# Shaping a minibinder against a META domain-containing protein

The target is a META domain-containing protein from the bacterium Bdellovibrio bacteriovorus, and the sequence used here may cover just one domain. Its binding site consists of strands and short loops that mix hydrophobic side chains with backbone groups able to form hydrogen bonds.

Target sequence: MKFAKSLLVLTVLAGAVTAQAQIESALEVPVSADKMEMTTSKLNGGSFLRFNTGGGQSFSLKCHQGFGDTKLMVFLKGSMMSTQLSSPVENMETCVQHLSGIQEQVNAGAGKVRIEIRHDHTLGVAAIR

Starting binder, 63 residues: DRDEFLLFLVREFIRELLKNVLGLDSSRESYRISVRRVPDGDYYYVFVRTADGKLFPFLVRPN

Predicted structure:
Amino acid sequence: MKFAKSLLVLTVLAGAVTAQAQIESALEVPVSADKMEMTTSKLNGGSFLRFNTGGGQSFSLKCHQGFGDTKLMVFLKGSMMSTQLSSPVENMETCVQHLSGIQEQVNAGAGKVRIEIRHDHTLGVAAIR
Amino acid sequence: DRDEFLLFLVREFIRELLKNVLGLDSSRESYRISVRRVPDGDYYYVFVRTADGKLFPFLVRPN
Repeated sequence: MKFAKSLLVLTVLAGAVTAQAQIESALEVPVSADKMEMTTSKLNGGSFLRFNTGGGQSFSLKCHQGFGDTKLMVFLKGSMMSTQLSSPVENMETCVQHLSGIQEQVNAGAGKVRIEIRHDHTLGVAAIR
Repeated sequence: DRDEFLLFLVREFIRELLKNVLGLDSSRESYRISVRRVPDGDYYYVFVRTADGKLFPFLVRPN
């Protein structure tokens, strides 16, 4: 058990989750179109979808181009602290299209963004009612 | 002490996150929060274990 727990912690921090962890969880974040902003970086074409949730808090989705990989990043920001999750994506174009789809659904009335942490170390991110 | 104040802020941020996003109210549920500071950075590794055995890992940083 100690060995498995130590491996789990290292694996999570290194971006991998073992089957022993059974880490399947979902975050559901309230959102609204009137507090939504979308920004596209001119330097790398990355996109940033932000929801201001009041009290100095915000929820953001970002397409990030690193060295040799592209990631969808999820930020939950409080007034003084923030946290993040990330998931590899095929490329920047696919990631940007995904954020645009979420934006369209929120504009069409979706009131939540659901973030699933999957067994294969990827995130499922979708707008839902 | 600034280190203790920052640890307090990290814990309070996680408690509010658990309550407001995950619906885990500390008054109804028992959970444990473990916080460790990354030695070379301004980051905190945070692990929340709920009574039902779920584990929520967070990487937390000051704004």

The binder meets the target mainly through its first helix, its third strand and its C-terminal residue. Each trial makes one or two swaps in the running best, which at first is the starting design. However plausible they look, all the structures and binding effects here are computed predictions, and none has been measured.

## The first helix and the neighbouring sheet

Trial 1 makes V10G in the binder's helix, where valine rests against target M81. The modelled interaction gets weaker, and the variant has no reliable placement on the target. Glycine offers the methionine no side chain and tends to destabilize helices, either of which could explain the loss.

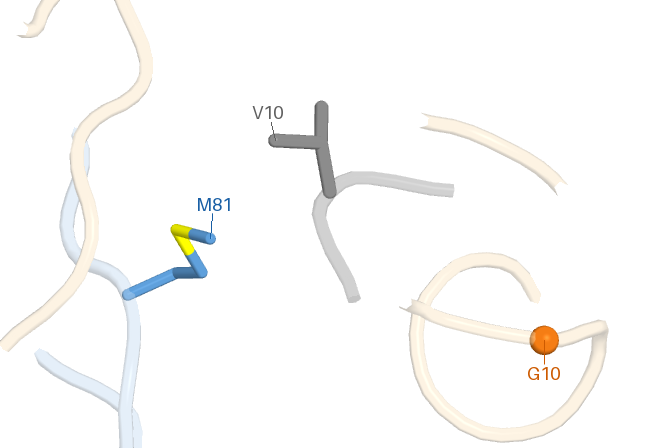
V10G near target M81, with the variant laid onto the earlier pose, the old side chain in gray, the new one in orange and target residues in blue. Here and below, any dashes link polar atoms that lie close in one sampled model; the text goes by what most predictions agree on, which may be fewer bonds.

Trial 2 pairs F47L with F58R. Binder F47, in the second strand, touches target V9, while F58, in the third, grazes target T83. Together the swaps weaken the modelled interaction and leave the pose uncertain. Losing aromatic surface or adding a charge could be costly, but the two effects cannot be separated.

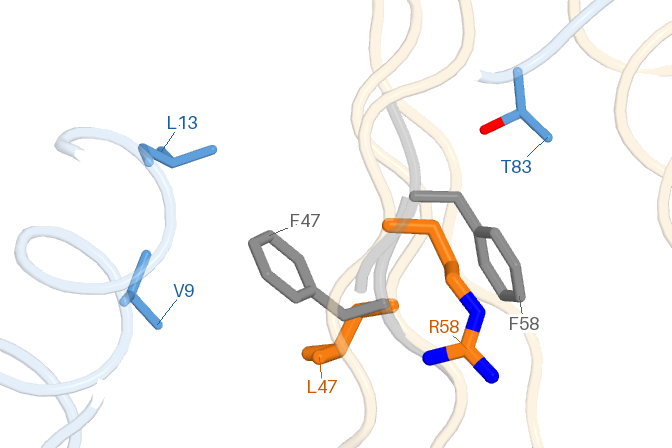
F58R and F47L laid onto the earlier pose, with target V9, L13 and T83.

Trial 3 combines F13L and Y45L. The helix's F13 lies across target G78, M81, S82 and T83, whereas Y45, in the second strand, only brushes target L13. The modelled interaction comes out weaker, with no dependable pose. Leucine may be too small to cover the patch beneath F13, although Y45L could also contribute.

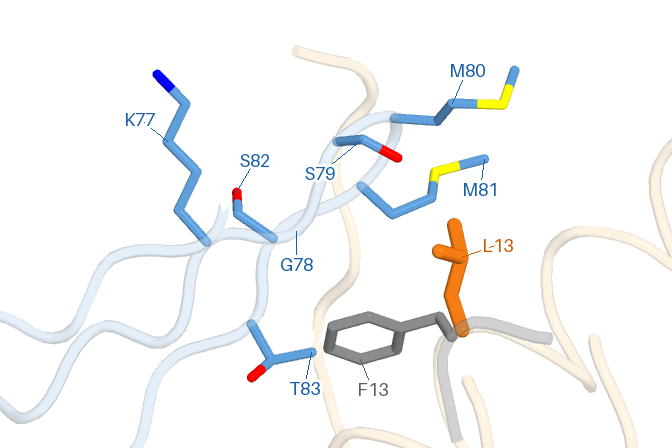
F13L beside target residues K77 through T83.

Trial 4 tries L22I at the end of the helix, where leucine meets target L27. The modelled interaction is about the same, so L22 stays. Isoleucine also touches target L27, and its matching size and hydrophobicity probably let it do the same job.

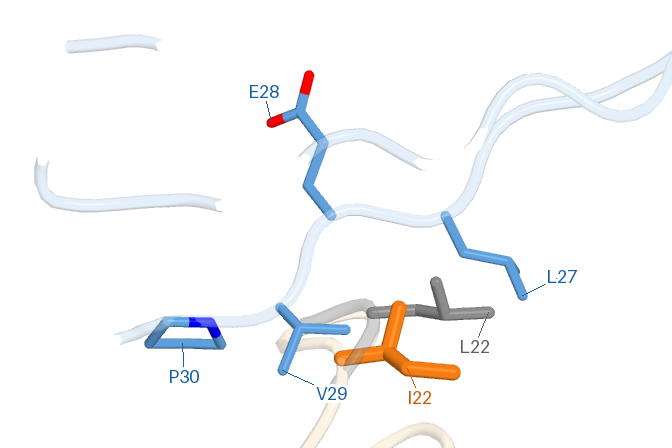
L22I with target L27 through P30, the old binder laid onto the new pose.

Trial 5 introduces L6W early in the helix, replacing a leucine that just reaches target M81. The result is a weaker modelled interaction and an unsettled pose. A light contact need not mean spare room, and tryptophan's double ring may crowd its neighbours.

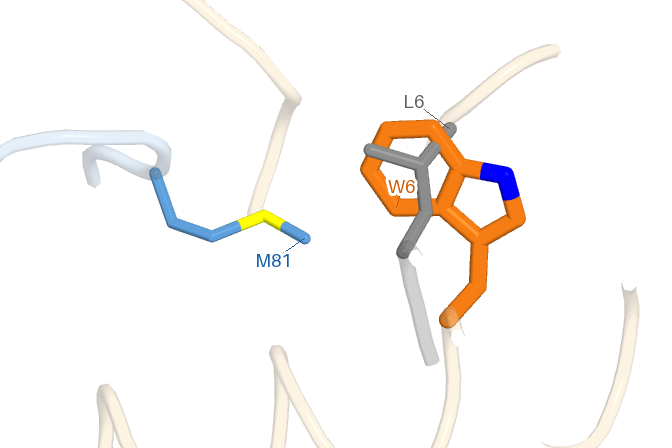
L6W near target M81.

## The C-terminus, the strands and the middle of the helix

Trial 6 makes N63F at the binder's C-terminus. This asparagine nestles against target K77, M80 and M81 and hydrogen-bonds to the backbone of G78 and S79, while its own backbone pairs with that of M80. The modelled interaction weakens, and no clear pose emerges. Phenylalanine has no side-chain amide, so it probably leaves the loop's backbone groups without a partner.

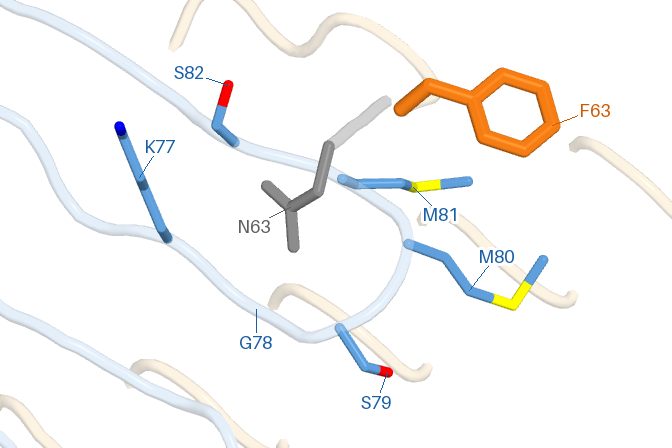
N63F at the target segment K77 through S82.

Trial 7 replaces the same loop-binding asparagine through N63I. Again the modelled interaction gets weaker and the placement is doubtful. Isoleucine is closer to asparagine in size but cannot hydrogen-bond through its side chain, which suggests that the ring's bulk was not the only problem.

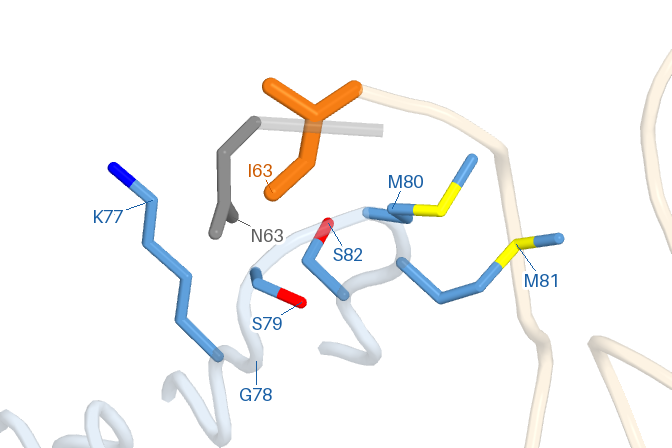
N63I alongside target K77 through S82.

Trial 8 tests F56L in the third strand, where the ring leans on target S25. Little changes in the modelled interaction, and F56 is retained. Leucine makes only glancing contact with target A26 and L27, so the ring's contact with S25 appears dispensable in this design.

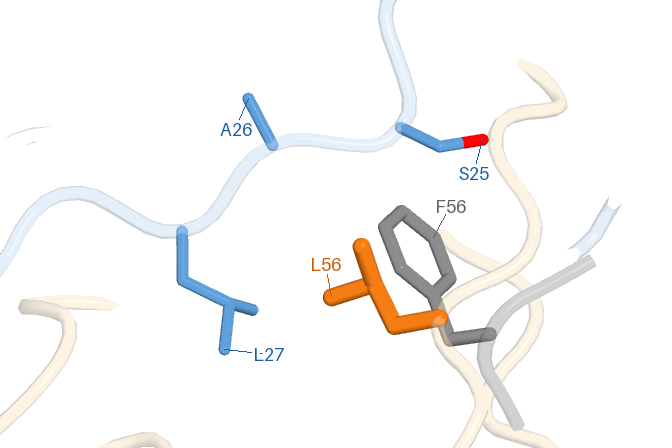
F56L with target S25, A26 and L27.

Trial 9 brings together L9F and F58Y. Binder L9, in the helix, sits against target M80 and M81, and F58 skims target T83. This pair makes the modelled interaction weaker, without a trustworthy pose. Both side chains grow, so crowding is plausible, but neither swap can be singled out.

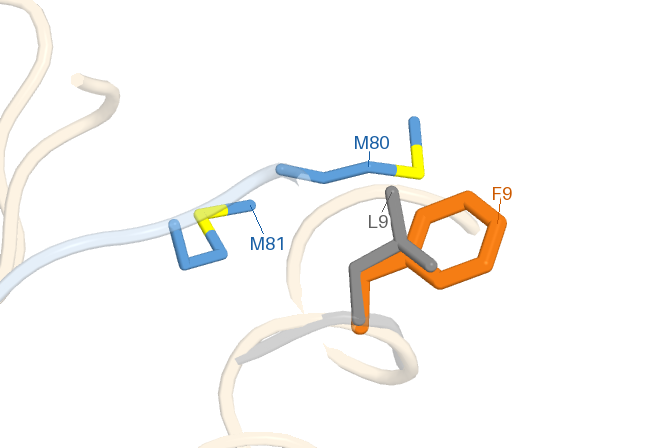
L9F near target M80 and M81, with the variant laid onto the earlier pose.

Trial 10 makes N63Q, lengthening by one carbon the side chain that hydrogen-bonds to the backbone of target G78 and S79. The modelled interaction gets weaker, and the pose is unreliable. Glutamine keeps the amide, so polarity alone seems insufficient: the loop probably needs that group at asparagine's shorter reach.

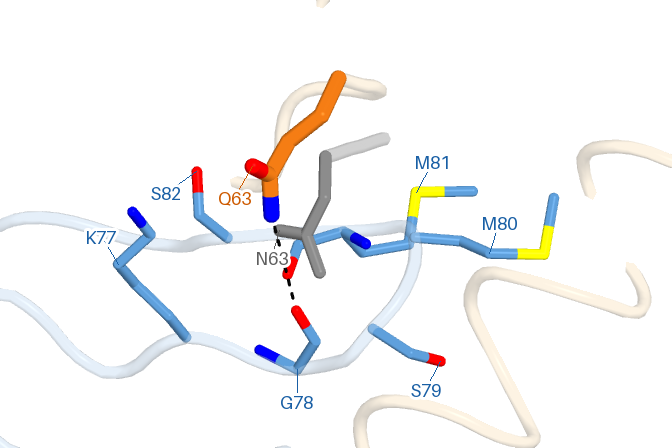
N63Q next to target K77 through S82.

Trial 11 changes two binder arginines with R49E and R61M. R49, in the second strand, has no lasting target contact, and R61, in the third, pairs backbone to backbone with target S82. The modelled interaction holds roughly level, and neither swap is kept. E49 likewise makes no steady contact, and M61 preserves the bond to S82, as might be expected for a bond that uses no side chain.

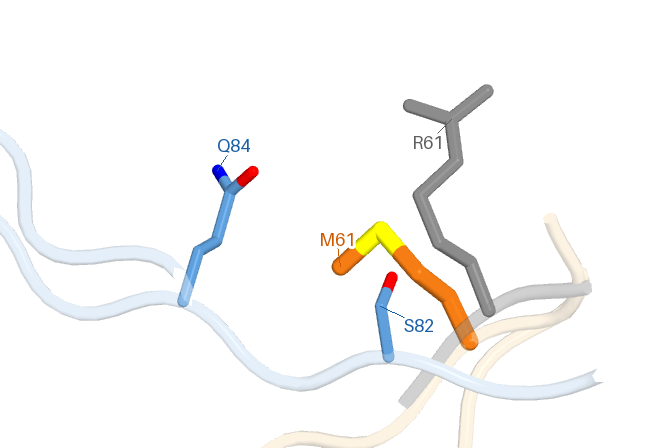
R61M beside target S82 and Q84.

Trial 12 joins L17F with R49Y. The helix's L17 contacts target L76, while R49 has no regular partner on the target. A weaker modelled interaction follows, with the binder's position left uncertain. Phenylalanine may fit poorly where two leucines met, though tyrosine at binder position 49 is never tested alone.

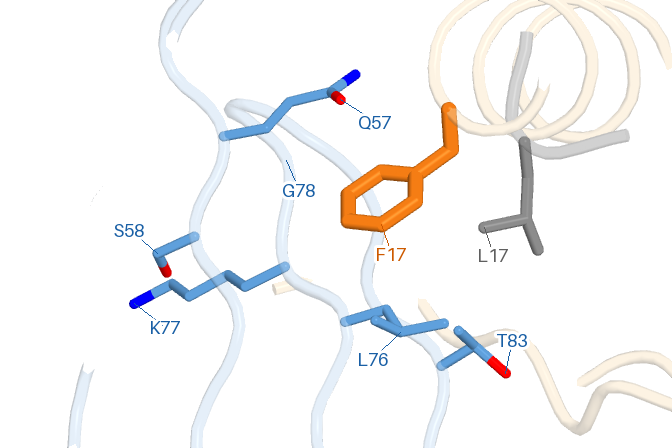
L17F with target residues including L76, K77, G78 and T83.

## The end of the helix and the edge of the sheet

Trial 13 combines V21Y and R61Q. Binder V21, near the end of the helix, touches target V29, and R61 shares its backbone bond with target S82. The modelled interaction gets stronger, and this variant becomes the running best, carrying both swaps forward.

Y21 now spreads over target V29, P30 and L76, and its backbone hydrogen-bonds to that of E28. Q61 keeps the bond to target S82. A broad ring suits these hydrophobic neighbours, making tyrosine the likelier source of the gain, but no variant isolates it.

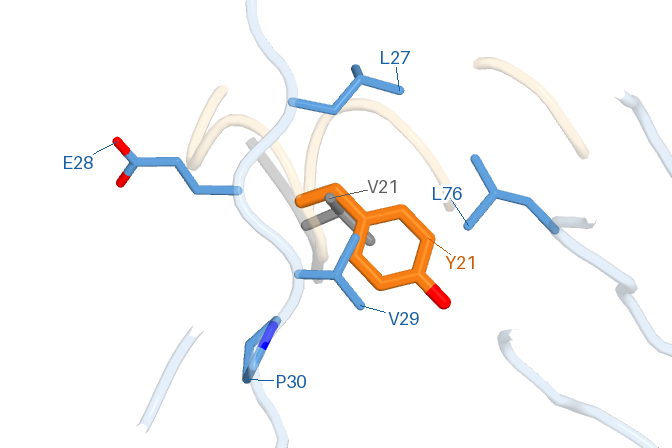
V21Y with target L27, E28, V29, P30 and L76.

Trial 14 makes V60F in the third strand, where valine lies against target M81. The modelled interaction becomes much weaker, and no convincing pose remains. Binder L9, V10, F13 and P62 also gather around that methionine, so there is probably little space for another ring.

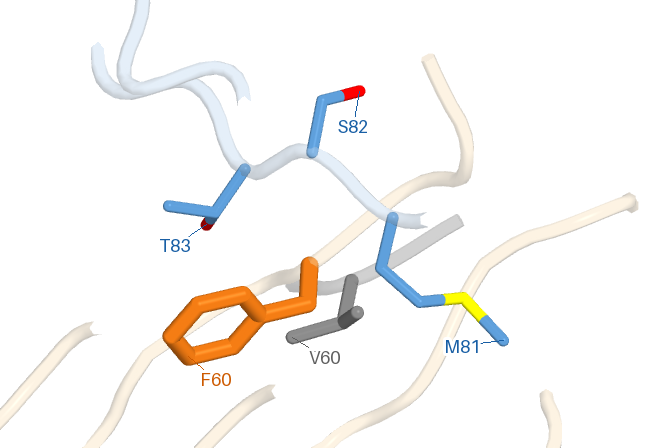
V60F laid onto the earlier pose, with target M81, S82 and T83.

Trial 15 pairs L22H with Q61N. Binder L22 contacts target L27, and Q61 is bonded through its backbone to target S82. The modelled interaction weakens sharply, leaving the placement in doubt. Polar histidine may be a poor partner for leucine, and asparagine is less suited to strands than glutamine, so either swap could be responsible.

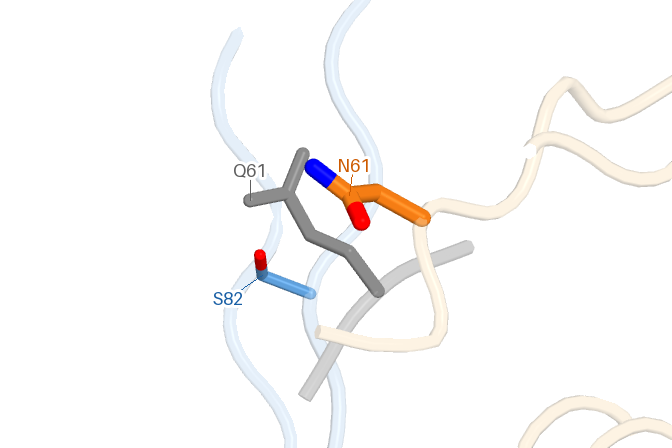
Q61N beside target S82.

Trial 16 tries N63Y. In the running best, the asparagine retains its contacts with target K77 through M81 and also hydrogen-bonds to S82. The modelled interaction is far weaker, with no credible pose. Tyrosine can hydrogen-bond, but its hydroxyl lies well beyond the amide's position. As with phenylalanine, isoleucine and glutamine, it probably cannot put a polar group where the loop needs one.

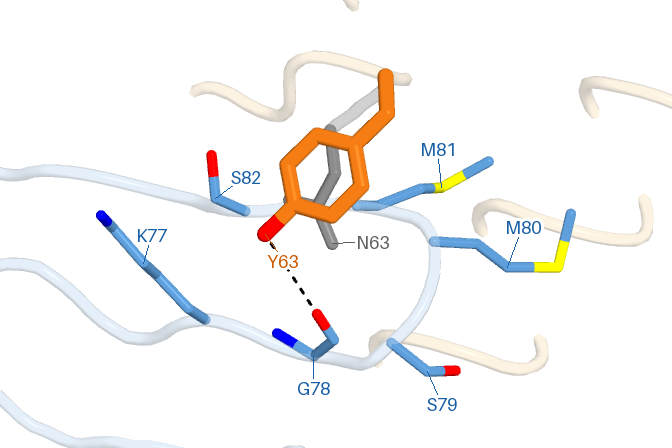
N63Y at target K77 through S82.

Trial 17 makes F56Y, adding a hydroxyl to the ring that touches target S25. The modelled interaction is essentially unchanged, so F56 stays. Tyrosine contacts both S25 and L27 of the target without a clear benefit. Alongside the leucine result, this suggests a fairly tolerant position.

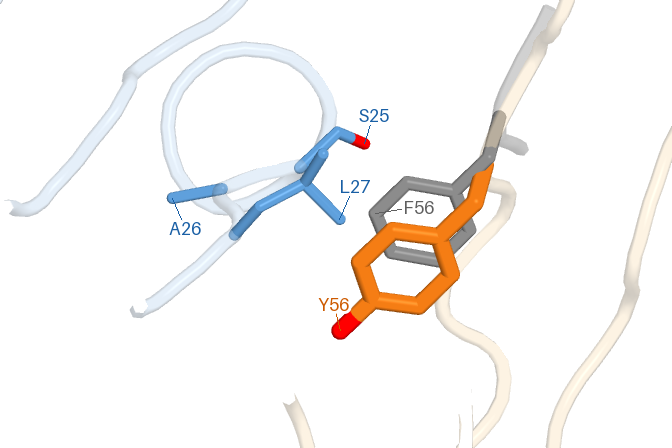
F56Y with target S25, A26 and L27.

Trial 18 removes a hydroxyl through Y45F, at a second-strand residue that in the running best rests on target V9. There is no appreciable shift in the modelled interaction, and Y45 is kept. F45 has no steady target contact, while binder F56 gains one with target L27. The V9 contact may matter little, or the two changes may offset each other.

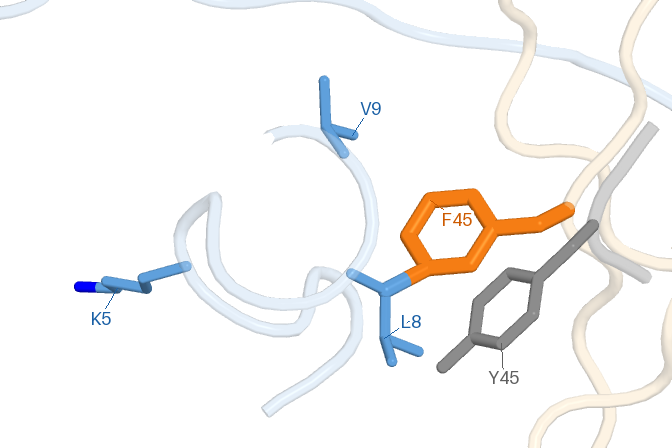
Y45F near target K5, L8 and V9.

Trial 19 makes L22V, shortening the helix residue that meets target L27. The modelled interaction gets much stronger, and the variant becomes the running best. V22 itself only brushes target A26 and L27, but binder L17 and Y21 now both reach L27, and Y21 also presses against E28.

The smaller side chain probably lets its neighbours settle closer to the target strand. Isoleucine branches at the same carbon as valine yet made no clear difference, which points to size, although it was tested before Y21 and Q61 were present.

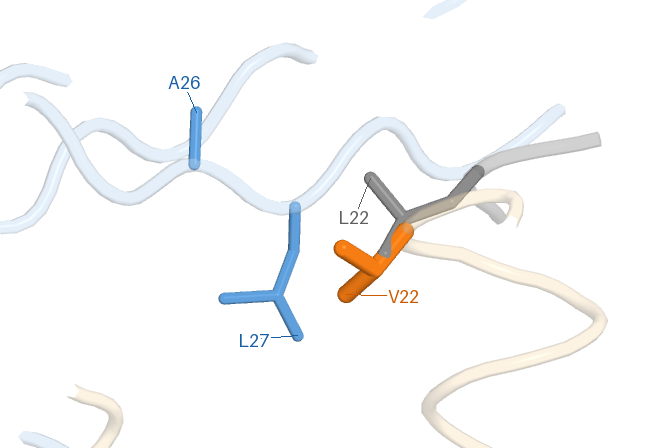
L22V beside target A26 and L27.

## The resulting interface

The best design overall comes from trial 19 and carries V21Y, L22V and R61Q. Its modelled interaction is much stronger than that of the starting design, and its interface is predicted with confidence.

Final binder: DRDEFLLFLVREFIRELLKNYVGLDSSRESYRISVRRVPDGDYYYVFVRTADGKLFPFLVQPN

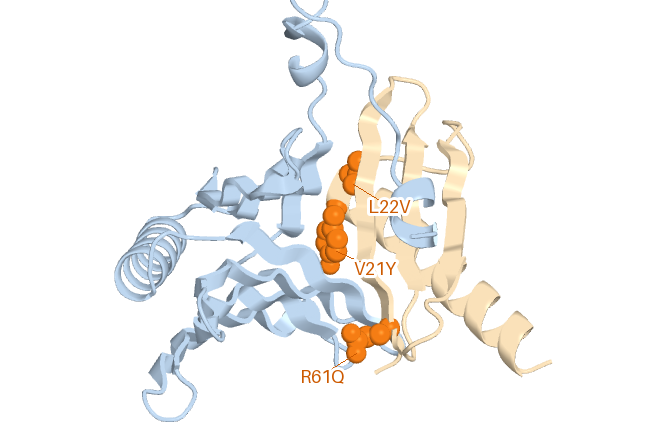
The whole final complex, with the target in pale blue, the binder in pale orange and the side chains that differ from the start as orange spheres.

Around target M80 and M81, the predictions favor keeping a close-fitting hydrophobic cluster of binder L9, V10, F13, V60 and P62. Avoid glycine at binder position 10 and large rings at 6 or 60. The evidence for keeping binder L9, F13 and L17 is less direct, because they changed only in paired swaps. At the target's G78–S79 loop, the preferred partner is binder N63, whose short amide outperforms the longer, aromatic and branched replacements tried.

Along target L27 to P30 and nearby L76, the predictions favor a broad aromatic residue at binder position 21, a small hydrophobic one at 22 and leucine at 17. Binder F56 and F58 add cover over target L27, with some apparent freedom at 56. The binder's third strand should keep L59 and Q61 positioned for backbone bonds to target S82 through Q84. Long side chains such as arginine, methionine and glutamine all preserve the bond at position 61, while asparagine there and histidine at 22 are best avoided together.